Researcher: The target is phosphoglycerate mutase from Alphaproteobacteria: MARITLFRHAKAEYPLAGKDDYNRTLAPRGRRNADRMGRFILENNLIPDLVIVSGAARTRETYDRASVHWPSLPTIFTDSIYEASATTILTAIEAHGGDLQNVMVIGHNPGLAVLLHHLVDSSIAHTDLSHFPTSCVADIVFDAPSISEIDIEAGRLCSFMRVRELRD

The starting design is a 71-residue minibinder: GLSLAEQVAAVIARRGLPPIPLANIERALARLSDEDYAALRALSNPDAVKILASYVNDNFGIGDDDDDANQ

The predicted pose of the binder on its target:
Amino acid sequence: MARITLFRHAKAEYPLAGKDDYNRTLAPRGRRNADRMGRFILENNLIPDLVIVSGAARTRETYDRASVHWPSLPTIFTDSIYEASATTILTAIEAHGGDLQNVMVIGHNPGLAVLLHHLVDSSIAHTDLSHFPTSCVADIVFDAPSISEIDIEAGRLCSFMRVRELRD
Amino acid sequence: GLSLAEQVAAVIARRGLPPIPLANIERALARLSDEDYAALRALSNPDAVKILASYVNDNFGIGDDDDDANQ
């Protein structure tokens, strides 16, 4: 079954004068929580076939910290999903991972949260999908053999993990 | 009725996060594209406002909405 995992970057440093947004790095709490969520992903068998990571410092650092204990896997860093819309993120997923079963995106709101709402079957009872904080992971499963064959709005939310809900 | 920025501010307050000046909320909202707004309009208004509140807090907020730091 095809699977999309949406992973919002961890808590970043506050904006500072003279420093651009693209290069804003994680805060110490964000680095810790990226590591914690990376362990959750490993322990719950959510390691993907491919990770697509926004080129921004905070998303790259989220990947670096989360993946410390993961096996080596194909990873794409791309500016095309830097603060991109839901449609652009989905296009990137299909373009890079269309033939794969399990793709993860590490990206930004609002695009990730909007994409989550579009992927998940609205007729199924869910947690509050609109509260998608930093470090949050959403894992959506589709009755399809590959990403290119998914039926949008027919996904089942299998995991939705906020840092506050981690038991570690 | 309340403006979008005021609705976003209300969600931030309801979440117990430090307030963000309305001018900063408006600045963050002005950065979104027409495509972003079209996608948000396909959602219920409460869902769209909640998503926007998280986006705004990331860019201008000092509070952390993942509050599991209570170890």
């Amino acid at each position: 079954m095809a699977r999309i995992t949406l992973f919002r970057h961890a808590k970043a440093e506050y904006p500072l004068a003279g420093k651009d947004d693209y290069n804003r790095t994680l805060a110490p709490r964000g680095r810790r929580n990226a590591d914690r969520m990376g362990r959750f992903i490993l322990e719950n068998n959510l390691i993907p076939d491919l990770v697509i990571v926004s080129g921004a410092a905070r998303t790259r650092e989220t990947y670096d910290r989360a993946s410390v204990h993961w096996p080596s896997l194909p990873t794409i860093f791309t500016d095309s999903i830097y603060e991109a819309s839901a449609t652009t993120i989905l296009t990137a997923i299909e373009a890079h991972g269309g033939d794969l079963q399990n793709v993860m995106v590490i990206g930004h709101n609002p695009g990730l949260a909007v994409l989550l709402h579009h992927l998940v079957d609205s007729s199924i009872a869910h947690t509050d999908l609109s509260h998608f904080p930093t470090s949050c992971v959403a894992d959506i499963v589709f009755d399809a053999p590959s990403i290119s064959e998914i039926d949008i709005e027919a996904g089942r939310l299998c995991s939705f993990m906020r840092v506050r809900e981690l038991r570690d | 009725g309340l403006s979008l920025a005021e609705q976003v501010a209300a969600v931030i307050a309801r979440r117990g996060l430090p307030p963000i000046p309305l001018a900063n909320i408006e600045r963050a909202l002005a950065r979104l594209s027409d495509e972003d707004y079209a996608a948000l309009r396909a959602l219920s208004n409460p869902d769209a406002v909640k998503i926007l509140a998280s986006y705004v807090n990331d860019n201008f907020g000092i509070g952390d909405d993942d509050d599991d730091a209570n170890q």

Where does it sit?

Modeller: Its fourth helix lies against target P110, A113, V114, H117 and S130, and its acidic tail runs past target K11, R29 and P133. All structures and binding effects here are predictions from modelled interfaces, not measurements. Each step is compared with the baseline, the best design so far.

Researcher: Binder F60, in helix 4, has no lasting target contact. What does F60E do?

Modeller: It is favored by the calculation and becomes the baseline. E60 only grazes target P15, but binder D58 gains hydrogen bonds to target H9 and R24 and a salt bridge with R24. An acid may suit this basic neighborhood better than an aromatic ring.

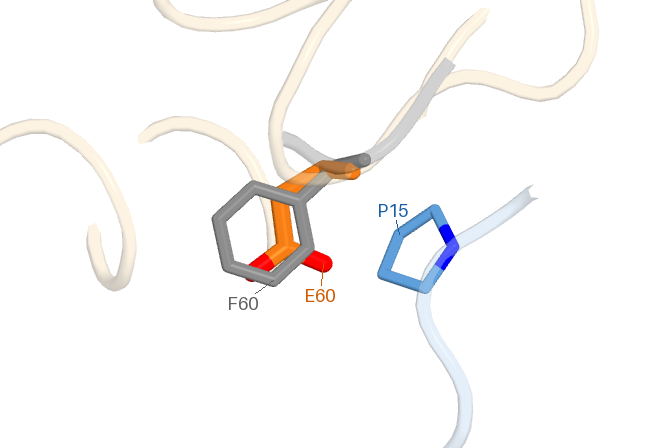
F60E beside target P15, with the old side chain gray, the new one orange and target residues blue. In every panel, a dashed line is a polar contact in that particular model; the text goes by what most predictions agree on, which may be fewer bonds.

Researcher: Binder D47, in helix 4, touches target H117, hydrogen-bonds to S130 and sits near the like-charged D128. How does D47T fare?

Modeller: It scores below the baseline. T47 keeps target H117 but loses S130, and binder D58 loses its new bonds. The S130 hydrogen bond may be worth more than relief from charge repulsion.

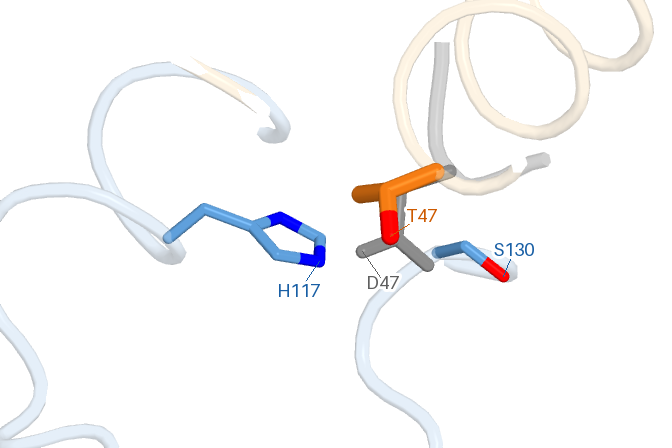
D47T with target H117 and S130.

Researcher: Binder G61, in the loop after helix 4, brushes target Y14 and P15. What about G61L?

Modeller: That is a large predicted loss, and the binder cannot be placed reliably. Leucine may crowd the target or resist a backbone turn that glycine allows.

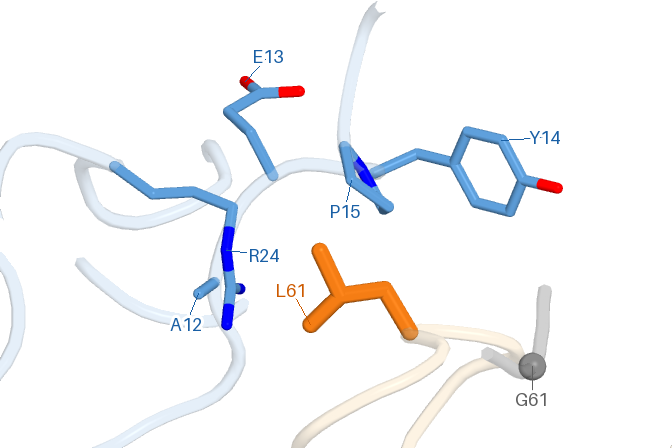
G61L with target A12, E13, Y14, P15 and R24.

Researcher: In helix 3, binder L40 rests against target V114. And L40M?

Modeller: It is computed to be unfavorable. No dependable pose emerges, so contacts cannot explain it. Perhaps branched leucine fits here better than the longer, more flexible methionine.

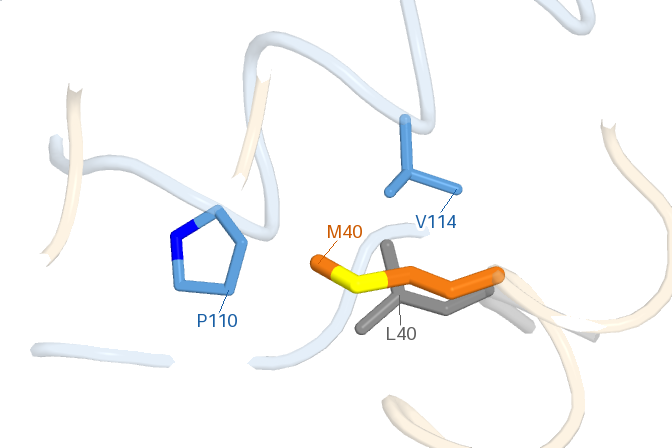
L40M with target P110 and V114.

Researcher: Back at binder G61, lightly touching target Y14 and P15, what does G61Y give?

Modeller: It scores far below the baseline, with an uncertain placement. Aliphatic and aromatic replacements both fare badly, suggesting a need for glycine's small size or backbone freedom.

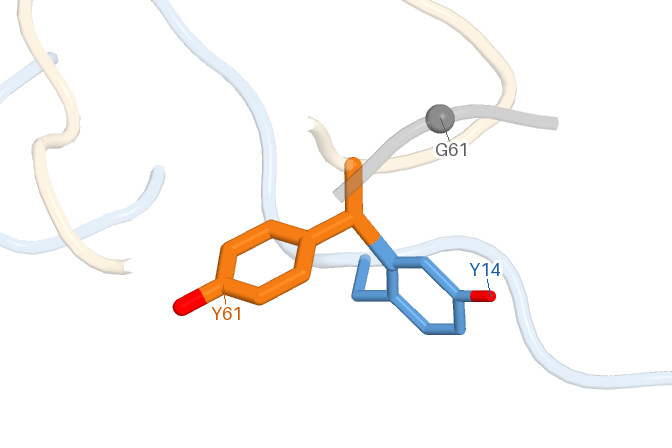
G61Y with target Y14.

Researcher: D47Y puts a ring where the binder's aspartate meets target H117 and S130. What happens?

Modeller: It is strongly disfavored by the calculation, and no trustworthy pose results. Like threonine, tyrosine probably cannot reproduce aspartate's fit against target S130, and its bulk may add crowding.

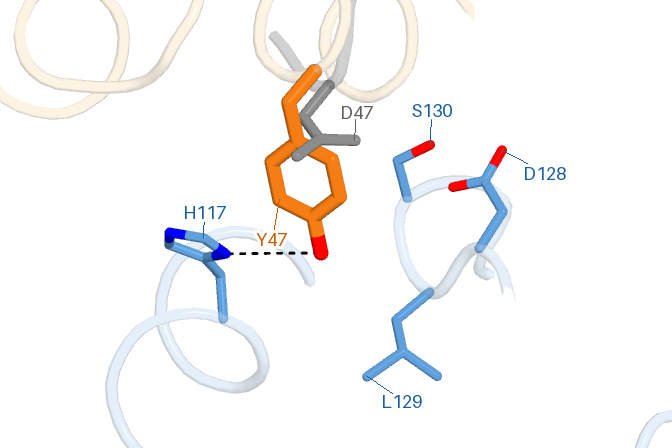
D47Y with target H117, D128, L129 and S130.

Researcher: In the tail, binder D64 touches target K11 and forms a salt bridge with R29. How about D64G?

Modeller: A large predicted gain, and it is carried forward. The G64 backbone hydrogen-bonds to target K11, while binder D65 forms a salt bridge with K11 and touches target R29. Binder D47 adds a backbone hydrogen bond to target S130. Glycine plausibly lets the tail settle so that the neighboring acid takes over the charge pairing.

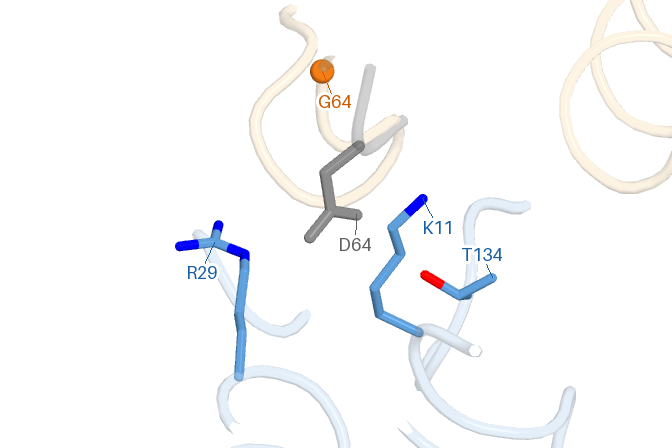
D64G with target K11, R29 and T134.

Researcher: Binder D47 now holds target S130 through backbone and side-chain bonds, and still touches H117. What does D47T do on this baseline?

Modeller: It scores far below it. T47 retains only target H117, and the tail loses a hydrogen bond to target T134 and contact with V163. The penalty may be larger now because there is more to lose at S130.

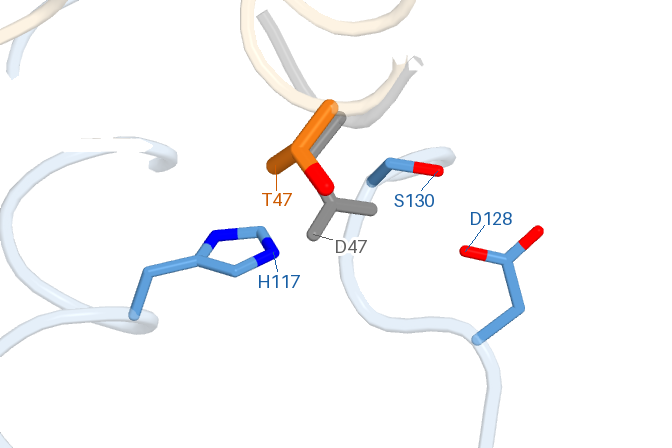
D47T with target H117, D128 and S130.

Researcher: Binder Y55, in helix 4, lies against target P110. What comes of Y55V?

Modeller: It is computed to be very unfavorable. Valine touches target N109 and P110, but despite some new contacts elsewhere, binder L32 leaves P110, and binder D47 and S54 lose hydrogen bonds to target S130 and R8, respectively. The larger ring may help seat the surrounding interface.

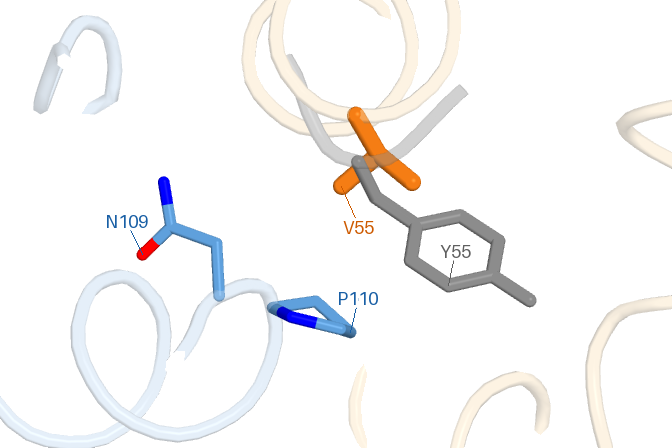
Y55V with target N109 and P110.

Researcher: Binder S44, in the loop before helix 4, has no consistent target partner. And S44P?

Modeller: It scores above the baseline and is kept. Proline has no partner either, and binder S54 loses a hydrogen bond to target R8, so contacts do not explain the gain. Proline may stiffen the loop in a useful shape.

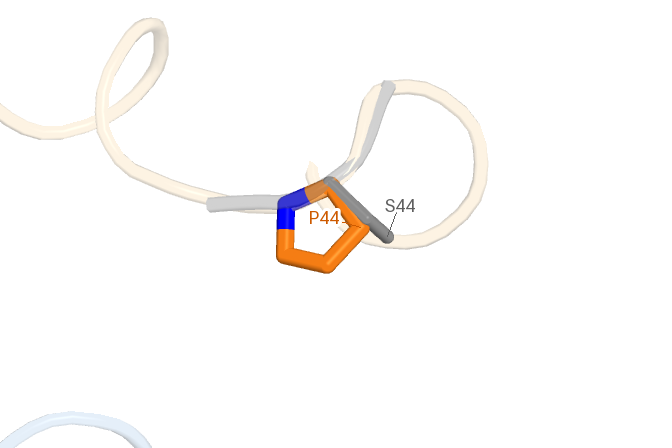
S44P, with no target residue near enough to draw.

Researcher: In helix 1, binder R15 just reaches target S130 and H131. What does R15E do?

Modeller: It brings a large predicted loss. E15 makes no stable contact, and among other shifts, binder D47 loses its backbone bond to target S130 and binder S54 its bond to target N109. An added acid may be unwelcome on the side facing target D128.

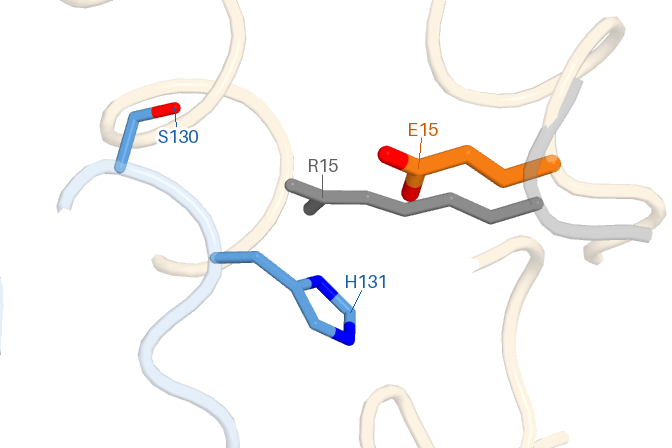
R15E with target S130 and H131.

Researcher: E60R reverses the charge of the binder residue grazing target P15. How does that step go?

Modeller: The calculation strongly disfavors it, and the pose is unresolved. With glutamate above phenylalanine and arginine far below glutamate, a preference for negative charge near target K11 and R24 is a reasonable inference.

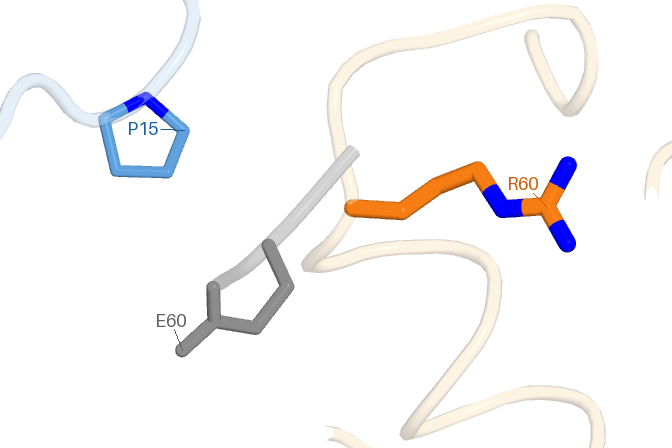
E60R with target P15.

Researcher: Binder N24, in helix 2, makes no regular contact with the target. What about N24D?

Modeller: It scores far below the baseline. D24 also stays out of contact. Binder D36 and L40 gain contact with target P110, but binder D47 and D58 lose backbone bonds to target S130 and R24, respectively. The effect seems indirect, perhaps through the binder's fold or charge.

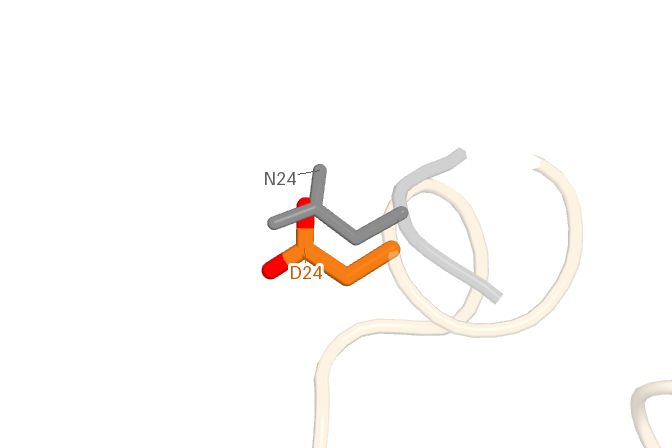
N24D, with no target residue within drawing range.

Researcher: Returning to binder R15 and its faint contact with target S130 and H131, what does R15I give?

Modeller: It scores about level with the baseline, which stays unchanged. I15 has no lasting contact, and polar contacts elsewhere come and go. Arginine thus seems dispensable, so the R15E penalty more likely comes from introducing the acid.

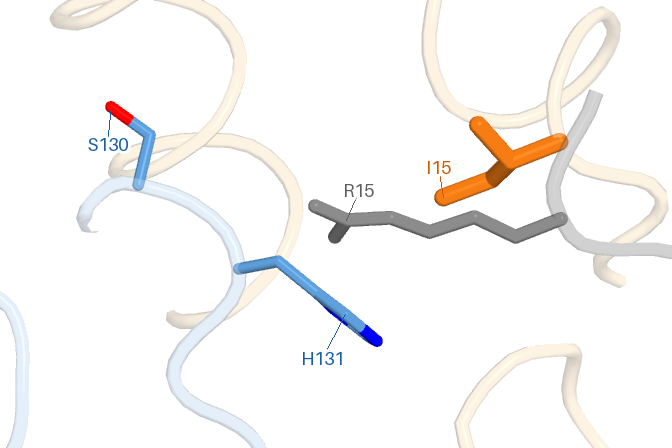
R15I with target S130 and H131.

Researcher: In the tail, binder D66 pairs with target R8, touches P133 and hydrogen-bonds to the backbone and side chain of T134. How does D66Q compare?

Modeller: It is computed to be highly unfavorable. Q66 trades those contacts for a backbone hydrogen bond to target Y14, and binder D47 loses contact with target H117. The short, charged aspartate probably pins the tail in a way that neutral, longer glutamine cannot.

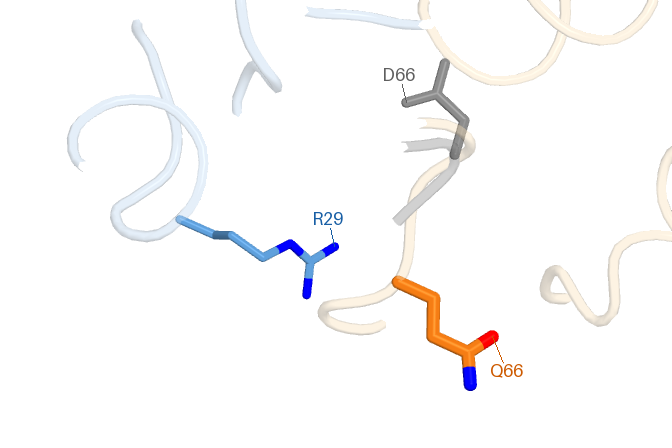
D66Q with target R29, the old binder overlaid on the new pose.

Researcher: The binder's C-terminal Q71 makes a backbone hydrogen bond to target H131. And Q71D?

Modeller: A predicted loss. D71 gains salt bridges with target R162 and R164 and still touches H131, but gives up the hydrogen bond and sits near target D128. Binder D47 also loses its backbone bond to target S130. Repulsion and lost bonds may outweigh the new bridges.

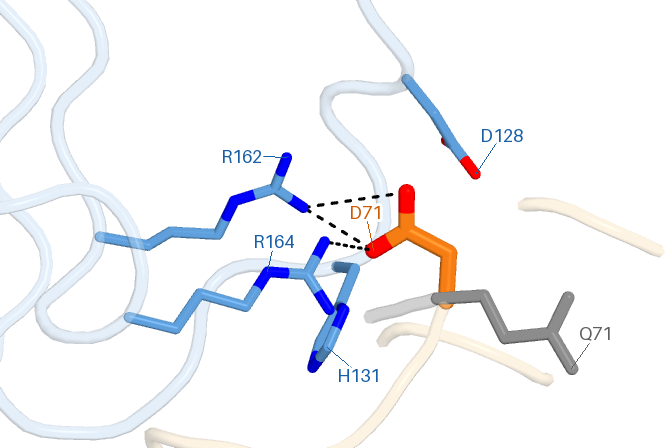
Q71D with target D128, H131, R162 and R164.

Researcher: Binder N59, in helix 4, skims target P15, D21 and E83. What does N59R do?

Modeller: It is favored by the calculation and joins the baseline. R59 lies against target D21 and forms salt bridges with D21 and E83. Its length and positive charge appear to suit an acidic patch that asparagine hardly reaches.

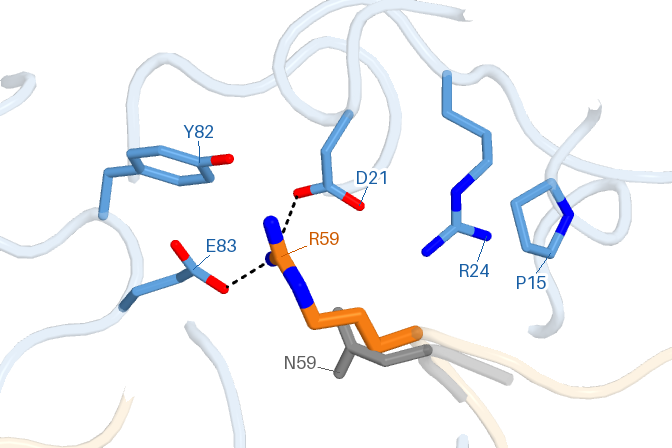
N59R with target P15, D21, R24, Y82 and E83.

Researcher: Next door, binder D58 forms salt bridges with target R24 and R58, plus a backbone bond to R24. What about D58T?

Modeller: It scores far below the baseline. T58 keeps the backbone bond and hydrogen-bonds to target R8, but the salt bridges vanish. A neutral hydroxyl is probably a poor substitute for a carboxylate among these arginines.

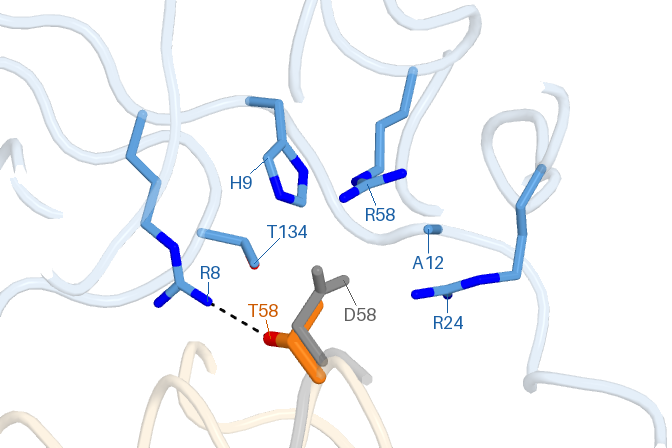
D58T with target R8, H9, A12, R24, R58 and T134.

Researcher: Which design is best overall?

Modeller: The one carrying F60E, D64G, S44P and N59R, which scores far above the start and has a confidently predicted interface: GLSLAEQVAAVIARRGLPPIPLANIERALARLSDEDYAALRALPNPDAVKILASYVNDREGIGGDDDDANQ

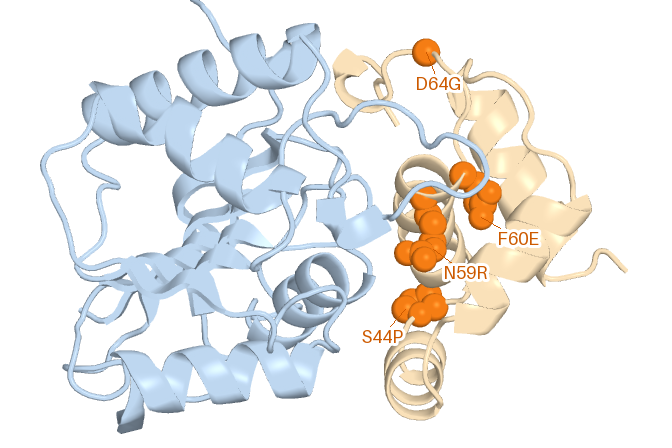
The final complex, with the target pale blue, the binder pale orange and side chains that differ from the start as orange spheres.

Researcher: So what does this target want from a binder?

Modeller: The predictions favor a hydrophobic center bordered by well-placed charges. Binder L32, L40, I51 and Y55 cover target P110, A113 and V114, with leucine preferred over methionine at 40 and tyrosine over valine at 55. Aspartate is favored at binder 47 for target S130, at 58 for target R24 and R58, and at 66 for target T134. Arginine at binder 59 suits target D21 and E83, while glutamate is preferred at binder 60. In the binder's loops, the predictions favor proline at 44 and glycine at 61 and 64.

They disfavor bulk at binder 61, arginine at 60, added acids at 15, 24 and 71, and the tested replacements for aspartates 47, 58 and 66, even when an edit brings new contacts of its own.